Designing a Minibinder Against Acyl Carrier Protein

Our target is acyl carrier protein, the small, acidic protein that holds growing chains during fatty acid synthesis.

Its sequence is: MSDIADRVKNIVVEHLGVDADKVVEGASFIDDLGADSLDTVELVMAFEEEFGVEIPDDAAEKILTVKDAVSFLEESAS

We start from this 90-residue minibinder: NDHKEKIRELLKEFKKLKKIVKSRDDGDDDDDDDDEFDDKTLEELLKFLREEVKELYDEMEEHGDPSIGFVEILLQELEKLLEIVKKWNR

The two are predicted to dock like this:
């Protein structure tokens, strides 16, 4: 698991208040982790802040699972 | 960018108000004066926040900001919360 993946998981646990063992790569923020639409906005903005990137609407729409977030950030983070 | 910082600010304000509404909704159904403001003031604060969010939305739309969807979601959630509080105040 990459450093980005570990940091993403920590952010998800912190913001959603879920058990870390539930934050697996295939976990859907809404379907599996209980996030609502605003929770996903908050998560995306937390990812932006942590990694120093900008995540526009069309990218954010594709970030539905933990793996989606990690893949995007690995491609985008400097 | 300046828009993202404003979104974060508005999100913070919204979460404060949502927490108060959720607390009153989960507890006693009647007026709950132990909170910092009454239900009428809460409605007015939500309406004020809605106008701020709408203003940000309009600005982002004018400039074609690629993050406008975040504001759309915030506005949708704010409208839902405002409808709840409006029912309390009839």
């Amino acid at each position: 698991m990459s450093d980005i993946a570990d940091r993403v998981k920590n952010i998800v646990v912190e913001h959603l208040g879920v058990d870390a063992d539930k934050v697996v790569e295939g976990a859907s923020f809404i379907d599996d982790l209980g996030a609502d639409s605003l929770d996903t906005v908050e998560l995306v903005m937390a990812f932006e802040e942590e990694f120093g990137v900008e995540i526009p609407d069309d990218a954010a729409e594709k970030i539905l699972t933990v793996k989606d977030a990690v893949s995007f950030l690995e491609e985008s983070a400097s | 960018n300046d828009h993202k910082e404003k979104i974060r600010e508005l999100l913070k304000e919204f979460k404060k108000l949502k927490k108060i509404v959720k607390s009153r909704d989960d507890g006693d159904d009647d007026d709950d004066d132990d909170d910092e403001f009454d239900d009428k003031t809460l409605e007015e604060l939500l309406k004020f926040l809605r106008e701020e969010v709408k203003e940000l939305y309009d600005e982002m739309e004018e400039h074609g900001d690629p993050s406008i969807g975040f504001v759309e979601i915030l506005l949708q959630e704010l409208e839902k919360l405002l409808e709840i509080v409006k029912k309390w105040n009839r």

The site centres on a target helix where Leu38, Val41 and Met45 form a greasy strip, flanked by acids such as Asp36, Glu42, Glu48 and Glu49. Beside it runs the stretch from Glu54 to Asp57. The binder faces this surface with its first and third helices and the loop leading into the third.

All structures and binding effects here are model predictions, and experiments might show something different. In each round a script mutates the best binder so far, which we call the parent. Mutated residues are always the binder's, and the partners they touch are the target's.

We begin with asparagine in place of Arg8 and histidine in place of Ile73. Arg8 packs on the target's Met45 and hydrogen-bonds to its backbone, while Ile73 rests on Ser37, Leu38 and Val41. Under these mutations, predicted binding is worse, so the parent stays. Asn8 loses the hydrogen bond and His73 keeps only Val41. A polar ring may suit the greasy strip poorly, though either mutation could be responsible.

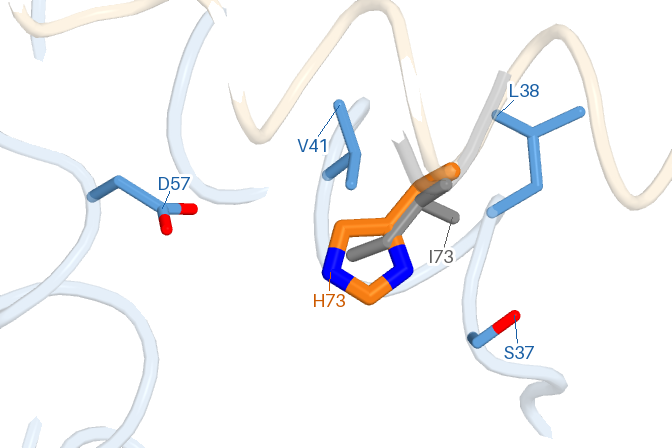
Histidine in place of Ile73 near target Ser37, Leu38 and Val41, with the old side chain gray, the new one orange and target residues blue. In every panel, a dashed line is a polar contact in that particular model; the text counts only contacts that most of the models share.

Next come threonine in place of Ser67, arginine in place of Phe70 and threonine in place of Glu83. Ser67 grazes the target's Ile55 to Asp57, Phe70 packs on Val41, Val44, Met45 and Ala60, and Glu83 has no steady partner. Against the parent, this variant wins on predicted affinity and replaces it. Arg70 still packs on Val41 and Met45, and adds a salt bridge to Glu48 and a hydrogen bond to the Ile55 backbone. The threonines touch little or nothing. Arginine's greasy stem and charged tip plausibly suit this border, but the round does not isolate it.

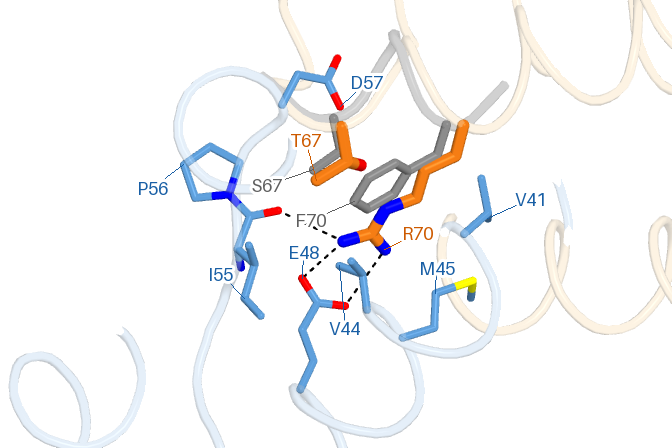
Arginine in place of Phe70 and threonine in place of Ser67, with target Val41, Met45, Glu48 and Ile55.

Now we try arginine in place of Lys15, phenylalanine in place of Ile73 and glutamine in place of Leu74. Lys15 pairs with the target's Glu42, and both Ile73 and Leu74 pack on Leu38. Applied to the parent, the set is predicted to disfavor binding, and is dropped. Arg15 gains a salt bridge to Asp39, but Phe73 leaves Leu38 and Gln74 only brushes it. Uncovering that leucine may cost more than the bridge returns.

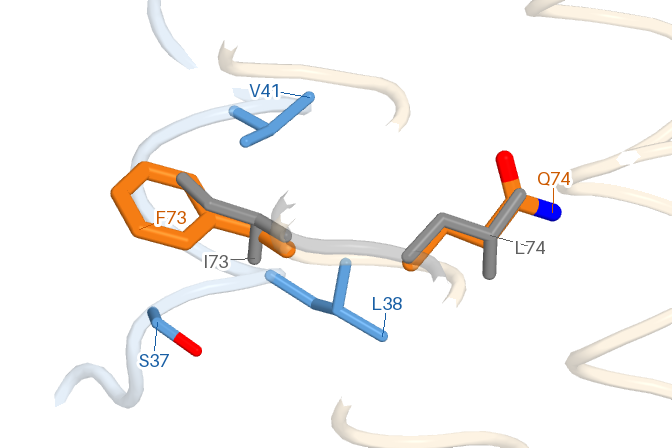
Phenylalanine in place of Ile73 and glutamine in place of Leu74, with target Ser37, Leu38 and Val41.

Round four puts serine in place of Asn1, which has no steady contact, and tyrosine in place of Lys4, which packs on the target's Met45 and pairs with Glu48. This binder is expected to bind more avidly than the parent, and takes over. Tyr4 packs on Met45 and hydrogen-bonds to its backbone and to Glu49, while Ser1 just reaches Glu54. A ring with a polar tip seems a good match for methionine among acids, although serine may contribute.

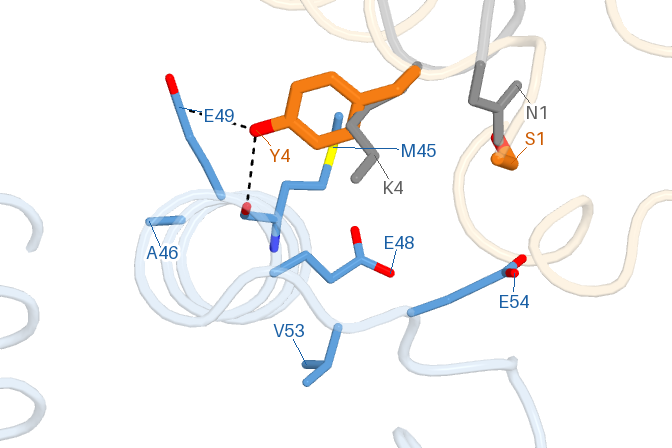
Tyrosine in place of Lys4 and serine in place of Asn1, with target Met45, Glu48, Glu49 and Glu54.

On the binder's second helix, we put valine in place of Glu44, which has no lasting target contact. Under this mutation, modelled binding is essentially unaffected, and we keep the parent. Valine makes no contact either.

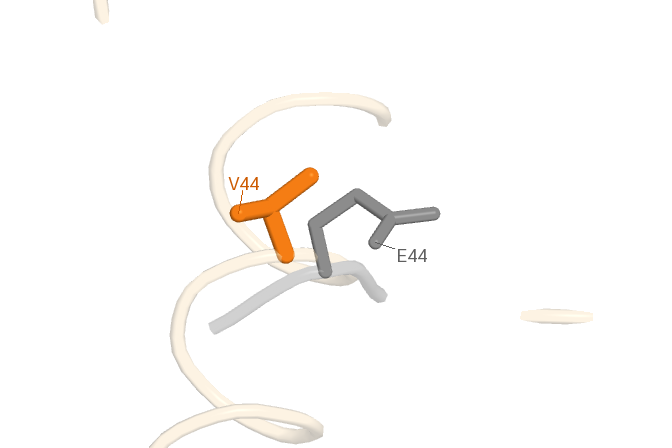
Valine in place of binder Glu44, with no target residue close enough to draw.

Then we have glutamate in place of Thr41 and leucine in place of Trp88, two more binder residues without steady partners. Against the parent, the variant loses heavily on predicted affinity and is discarded. Neither new residue engages the target, yet the binder docks differently. Contacts do not explain this; perhaps the binder's own fold is disturbed.

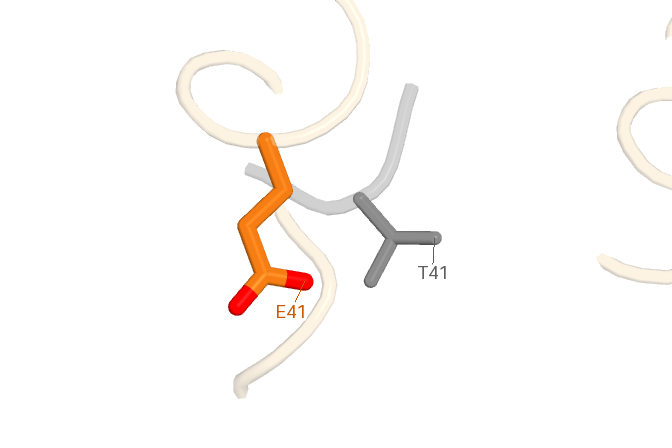
Glutamate in place of binder Thr41, with the old binder laid onto the new pose and no target residue near enough to draw.

Round seven brings asparagine in place of Leu11, valine in place of Lys18 and phenylalanine in place of Ile73. Leu11 lightly touches the target's greasy strip, Lys18 pairs with Asp36, and Ile73 sits on Ser37, Leu38 and Val41. Applied to the parent, these mutations strongly disfavor binding in the model, and we leave them behind. No reliable docking emerges, so we cannot read new contacts or assign blame.

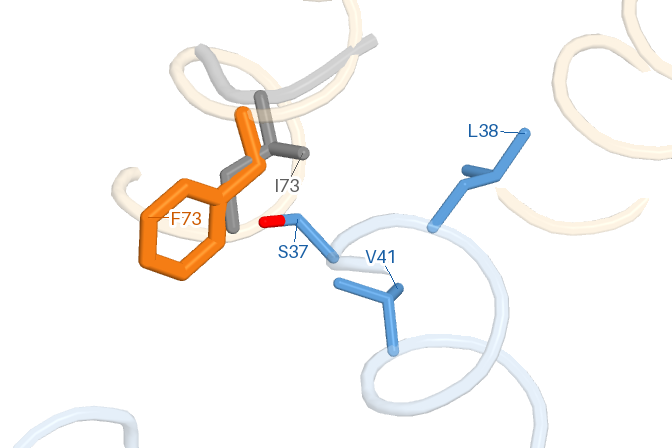
Phenylalanine in place of Ile73, with target Ser37, Leu38 and Val41.

Next is serine in place of Lys18, the partner of the target's Asp36, with nothing else changed. This binder should bind about as avidly as the parent, which stays. The salt bridge disappears, while the binder's Thr67 settles on Glu54. The bridge seems dispensable, perhaps because water competes for charges at the rim.

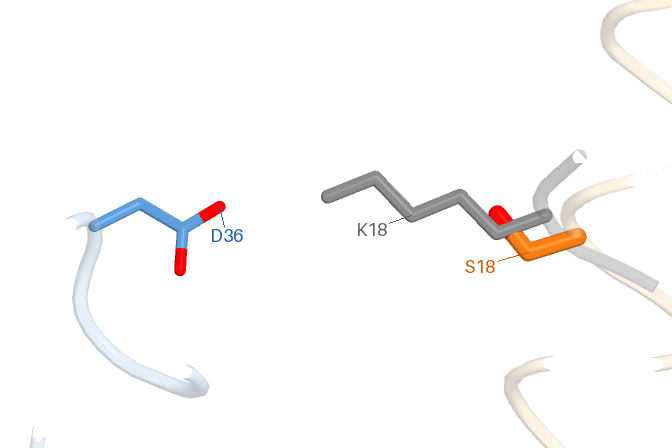
Serine in place of Lys18, with target Asp36.

We move to leucine in place of Ser1, lysine in place of Arg8 and glutamate in place of Ile68. Ser1 grazes the target's Glu54, Arg8 now pairs with Glu49, and the Ile68 backbone hydrogen-bonds to Asp57. Under these mutations, predicted binding is far worse, and the parent stands. Lys8 keeps its bridge and Leu1 has no steady contact, while Glu68 loses the bond to Asp57. Repulsion between those acids is a likely contributor.

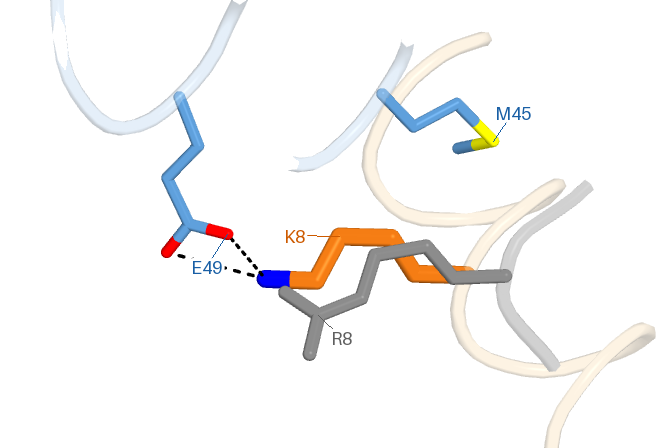
Lysine in place of Arg8, with target Met45 and Glu49.

Round ten combines serine in place of Lys18, which bridges to the target's Asp36, with methionine in place of Leu74, which packs on Leu38. Against the parent, the variant roughly ties on computed affinity and is not kept. The bridge goes and Met74 only skims Leu38, but the binder's Leu11 now packs on Leu38 and Glu42, possibly compensating.

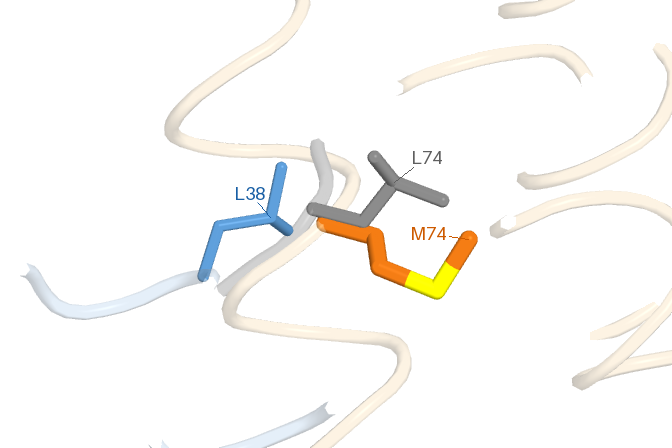
Methionine in place of Leu74, with target Leu38.

Now take histidine in place of Ser1, arginine in place of Tyr4 and arginine in place of Thr67. Ser1 and Thr67 lightly touch the target around Glu54, and Tyr4 holds Met45 and Glu49. Applied to the parent, the trio is predicted to disfavor binding, so it goes no further. Arg67 pairs with Glu54 and His1 has no steady partner, while Arg4 trades tyrosine's contacts for a hydrogen bond to the Val53 backbone. Added positive charge apparently cannot make up for what is lost.

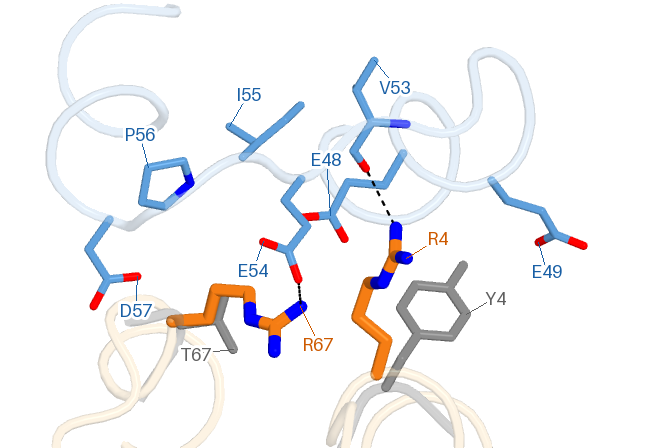
Arginine in place of both Tyr4 and Thr67, with target Glu49, Val53 and Glu54.

Round twelve puts leucine in place of Phe14, which packs on the target's Leu38. The binder should bind more avidly than the parent, and becomes the new one. Leu14 keeps that contact, and nearby Leu11 now packs on Leu38, Val41 and Glu42, though the binder's Ile73 lets go of Leu38 and its Pro66 of Pro56. Removing the bulky ring may let the first helix settle closer.

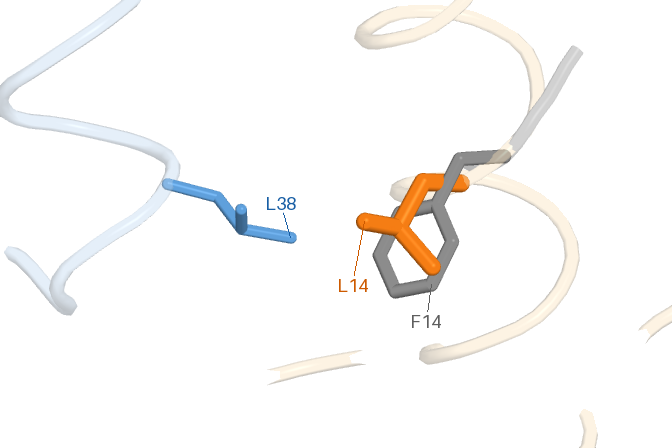
Leucine in place of Phe14, with target Leu38.

Next we try arginine in place of Ile7, which packs on the target's Met45, and serine in place of Gly69, whose backbone hydrogen-bonds to Asp57. Under this pair, predicted binding is much worse, and we discard it. Ser69 actually adds contacts with Asp57, but Arg7 hardly reaches Met45, and the binder's Arg70 loses it too. Exposing the methionine is a plausible cause, as is crowding where glycine sat.

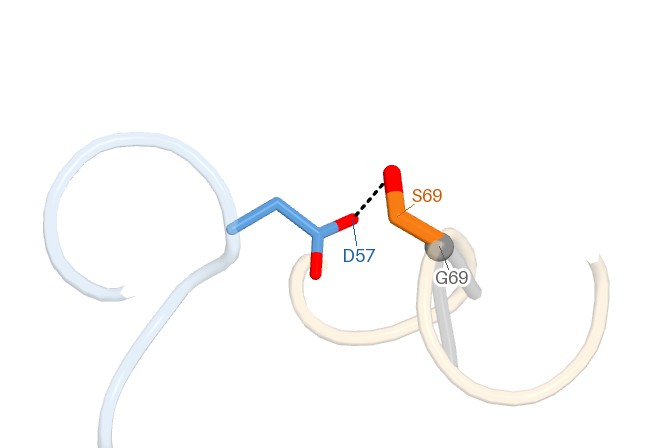
Serine in place of Gly69, with target Asp57.

Then come isoleucine in place of Arg70 and aspartate in place of Glu77. Arg70 engages the target's Val41, Met45, Glu48 and Ile55, and Glu77 packs on Leu38. Against the parent, this variant loses by a wide margin on predicted affinity and is set aside. Asp77 keeps Leu38 and adds a hydrogen bond to Ser37. Ile70 keeps the greasy contacts but loses the polar ones, suggesting that arginine's tip matters.

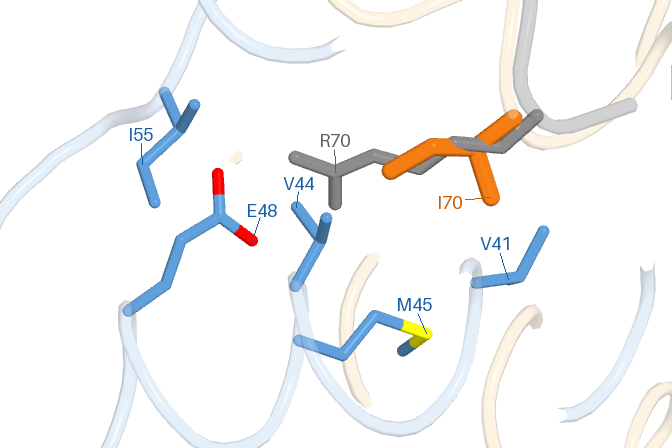
Isoleucine in place of Arg70, with target Val41, Met45, Glu48 and Ile55.

Round fifteen has tryptophan in place of Tyr4, which holds the target's Met45 and Glu49, and glutamine in place of Glu77, which lies on Leu38. Applied to the parent, they sharply disfavor modelled binding and are not retained. The binder shifts to another pose, with Trp4 on Asp57 and Gln77 out of steady contact. The larger ring, lacking a hydroxyl, may not fit tyrosine's niche.

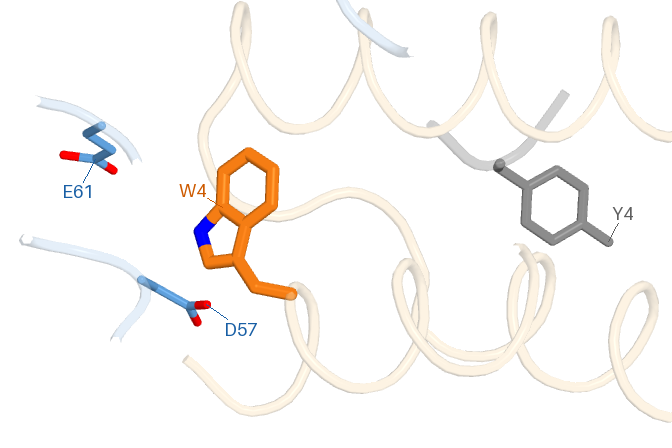
Tryptophan in place of Tyr4, with target Asp57 and Glu61 and the old binder laid onto the new pose.

Now we put arginine in place of Lys6, which has no steady partner, and alanine in place of Arg8, which pairs with the target's Glu49. This binder is expected to bind more avidly than the parent, and succeeds it. Arg6 remains unengaged, Ala8 just brushes Met45, and the backbone of the binder's Ser1 gains a hydrogen bond to Glu54. The helix tip may seat better, but the contacts explain this only partly.

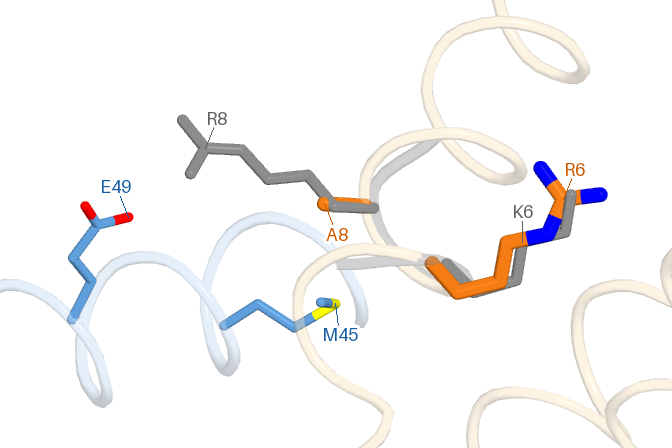
Alanine in place of Arg8 and arginine in place of Lys6, with target Met45 and Glu49.

We then try alanine in place of Leu14, which rests on the target's Leu38. Under this mutation, predicted binding is about the same, so leucine stays. Ala14 scarcely reaches Leu38, which suggests that the earlier gain came more from removing phenylalanine than from leucine's own packing.

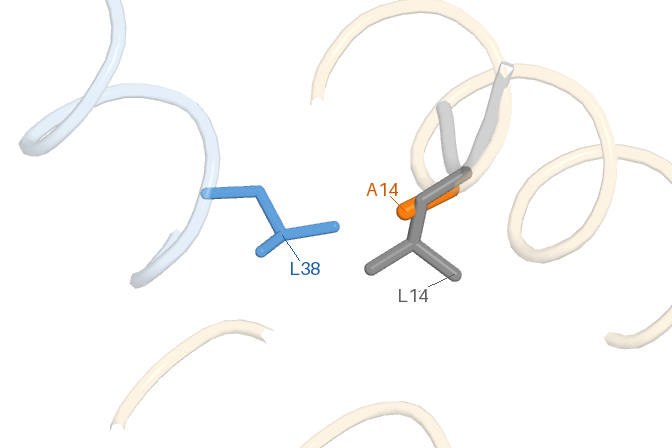
Alanine in place of Leu14, with target Leu38.

Round eighteen joins alanine in place of Leu14, serine in place of Lys18 and alanine in place of Asp33. Leu14 packs on the target's Leu38, Lys18 pairs with Asp36, and Asp33 has no steady contact. Against the parent, the variant about ties on predicted affinity and is not adopted. Ala14 and Ser18 graze Leu38, Ala33 stays clear, and the binder's Lys22 takes over the bridge to Asp36, perhaps cushioning the loss.

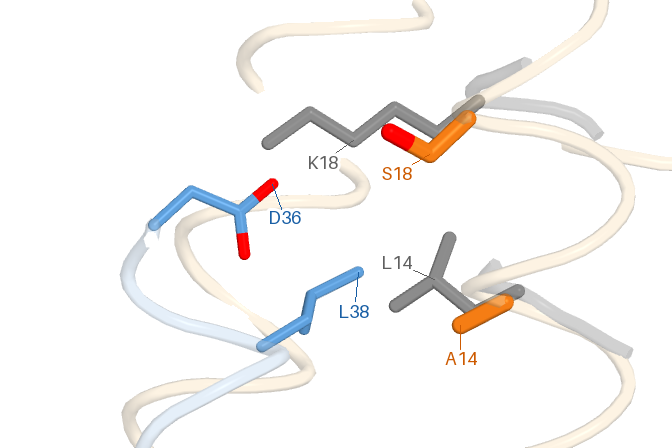
Serine in place of Lys18 and alanine in place of Leu14, with target Asp36 and Leu38.

The best design is therefore the one from round sixteen, carrying Ser1, Tyr4, Arg6, Ala8, Leu14, Thr67, Arg70 and Thr83. It is predicted to bind far better than the start, with a confidently modelled interface.

Its sequence is: SDHYERIAELLKELKKLKKIVKSRDDGDDDDDDDDEFDDKTLEELLKFLREEVKELYDEMEEHGDPTIGRVEILLQELEKLLTIVKKWNR

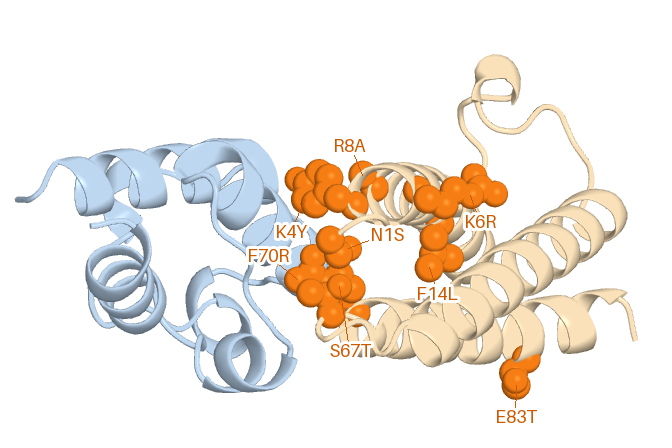
The final complex, with the target pale blue, the binder pale orange and side chains that differ from the start as orange spheres.

So what does this target want? The predictions favor covering its Leu38, Val41 and Met45 with aliphatic side chains at binder positions 7, 11, 73 and 74, with leucine or alanine rather than phenylalanine at 14. Where that strip meets the acids, they favor residues that both pack and hydrogen-bond: Tyr4 on Met45, and Arg70 reaching Glu48 and the Ile55 backbone. The binder's backbone at 66, 68 and 69 holds the target's Asp57, while Lys15 pairs with Asp39 and Glu42, and Glu77 meets Ser37 and Leu38. Salt bridges from positions 8 and 18 appear optional.

The predictions argue against strongly polar replacements over the strip, bulky rings at 73, an acid at 68 and swapping out Tyr4 or Arg70, and they warn that mutations away from the interface can upset the pose. These cautions come from mutations made in combination, so each remains an inference.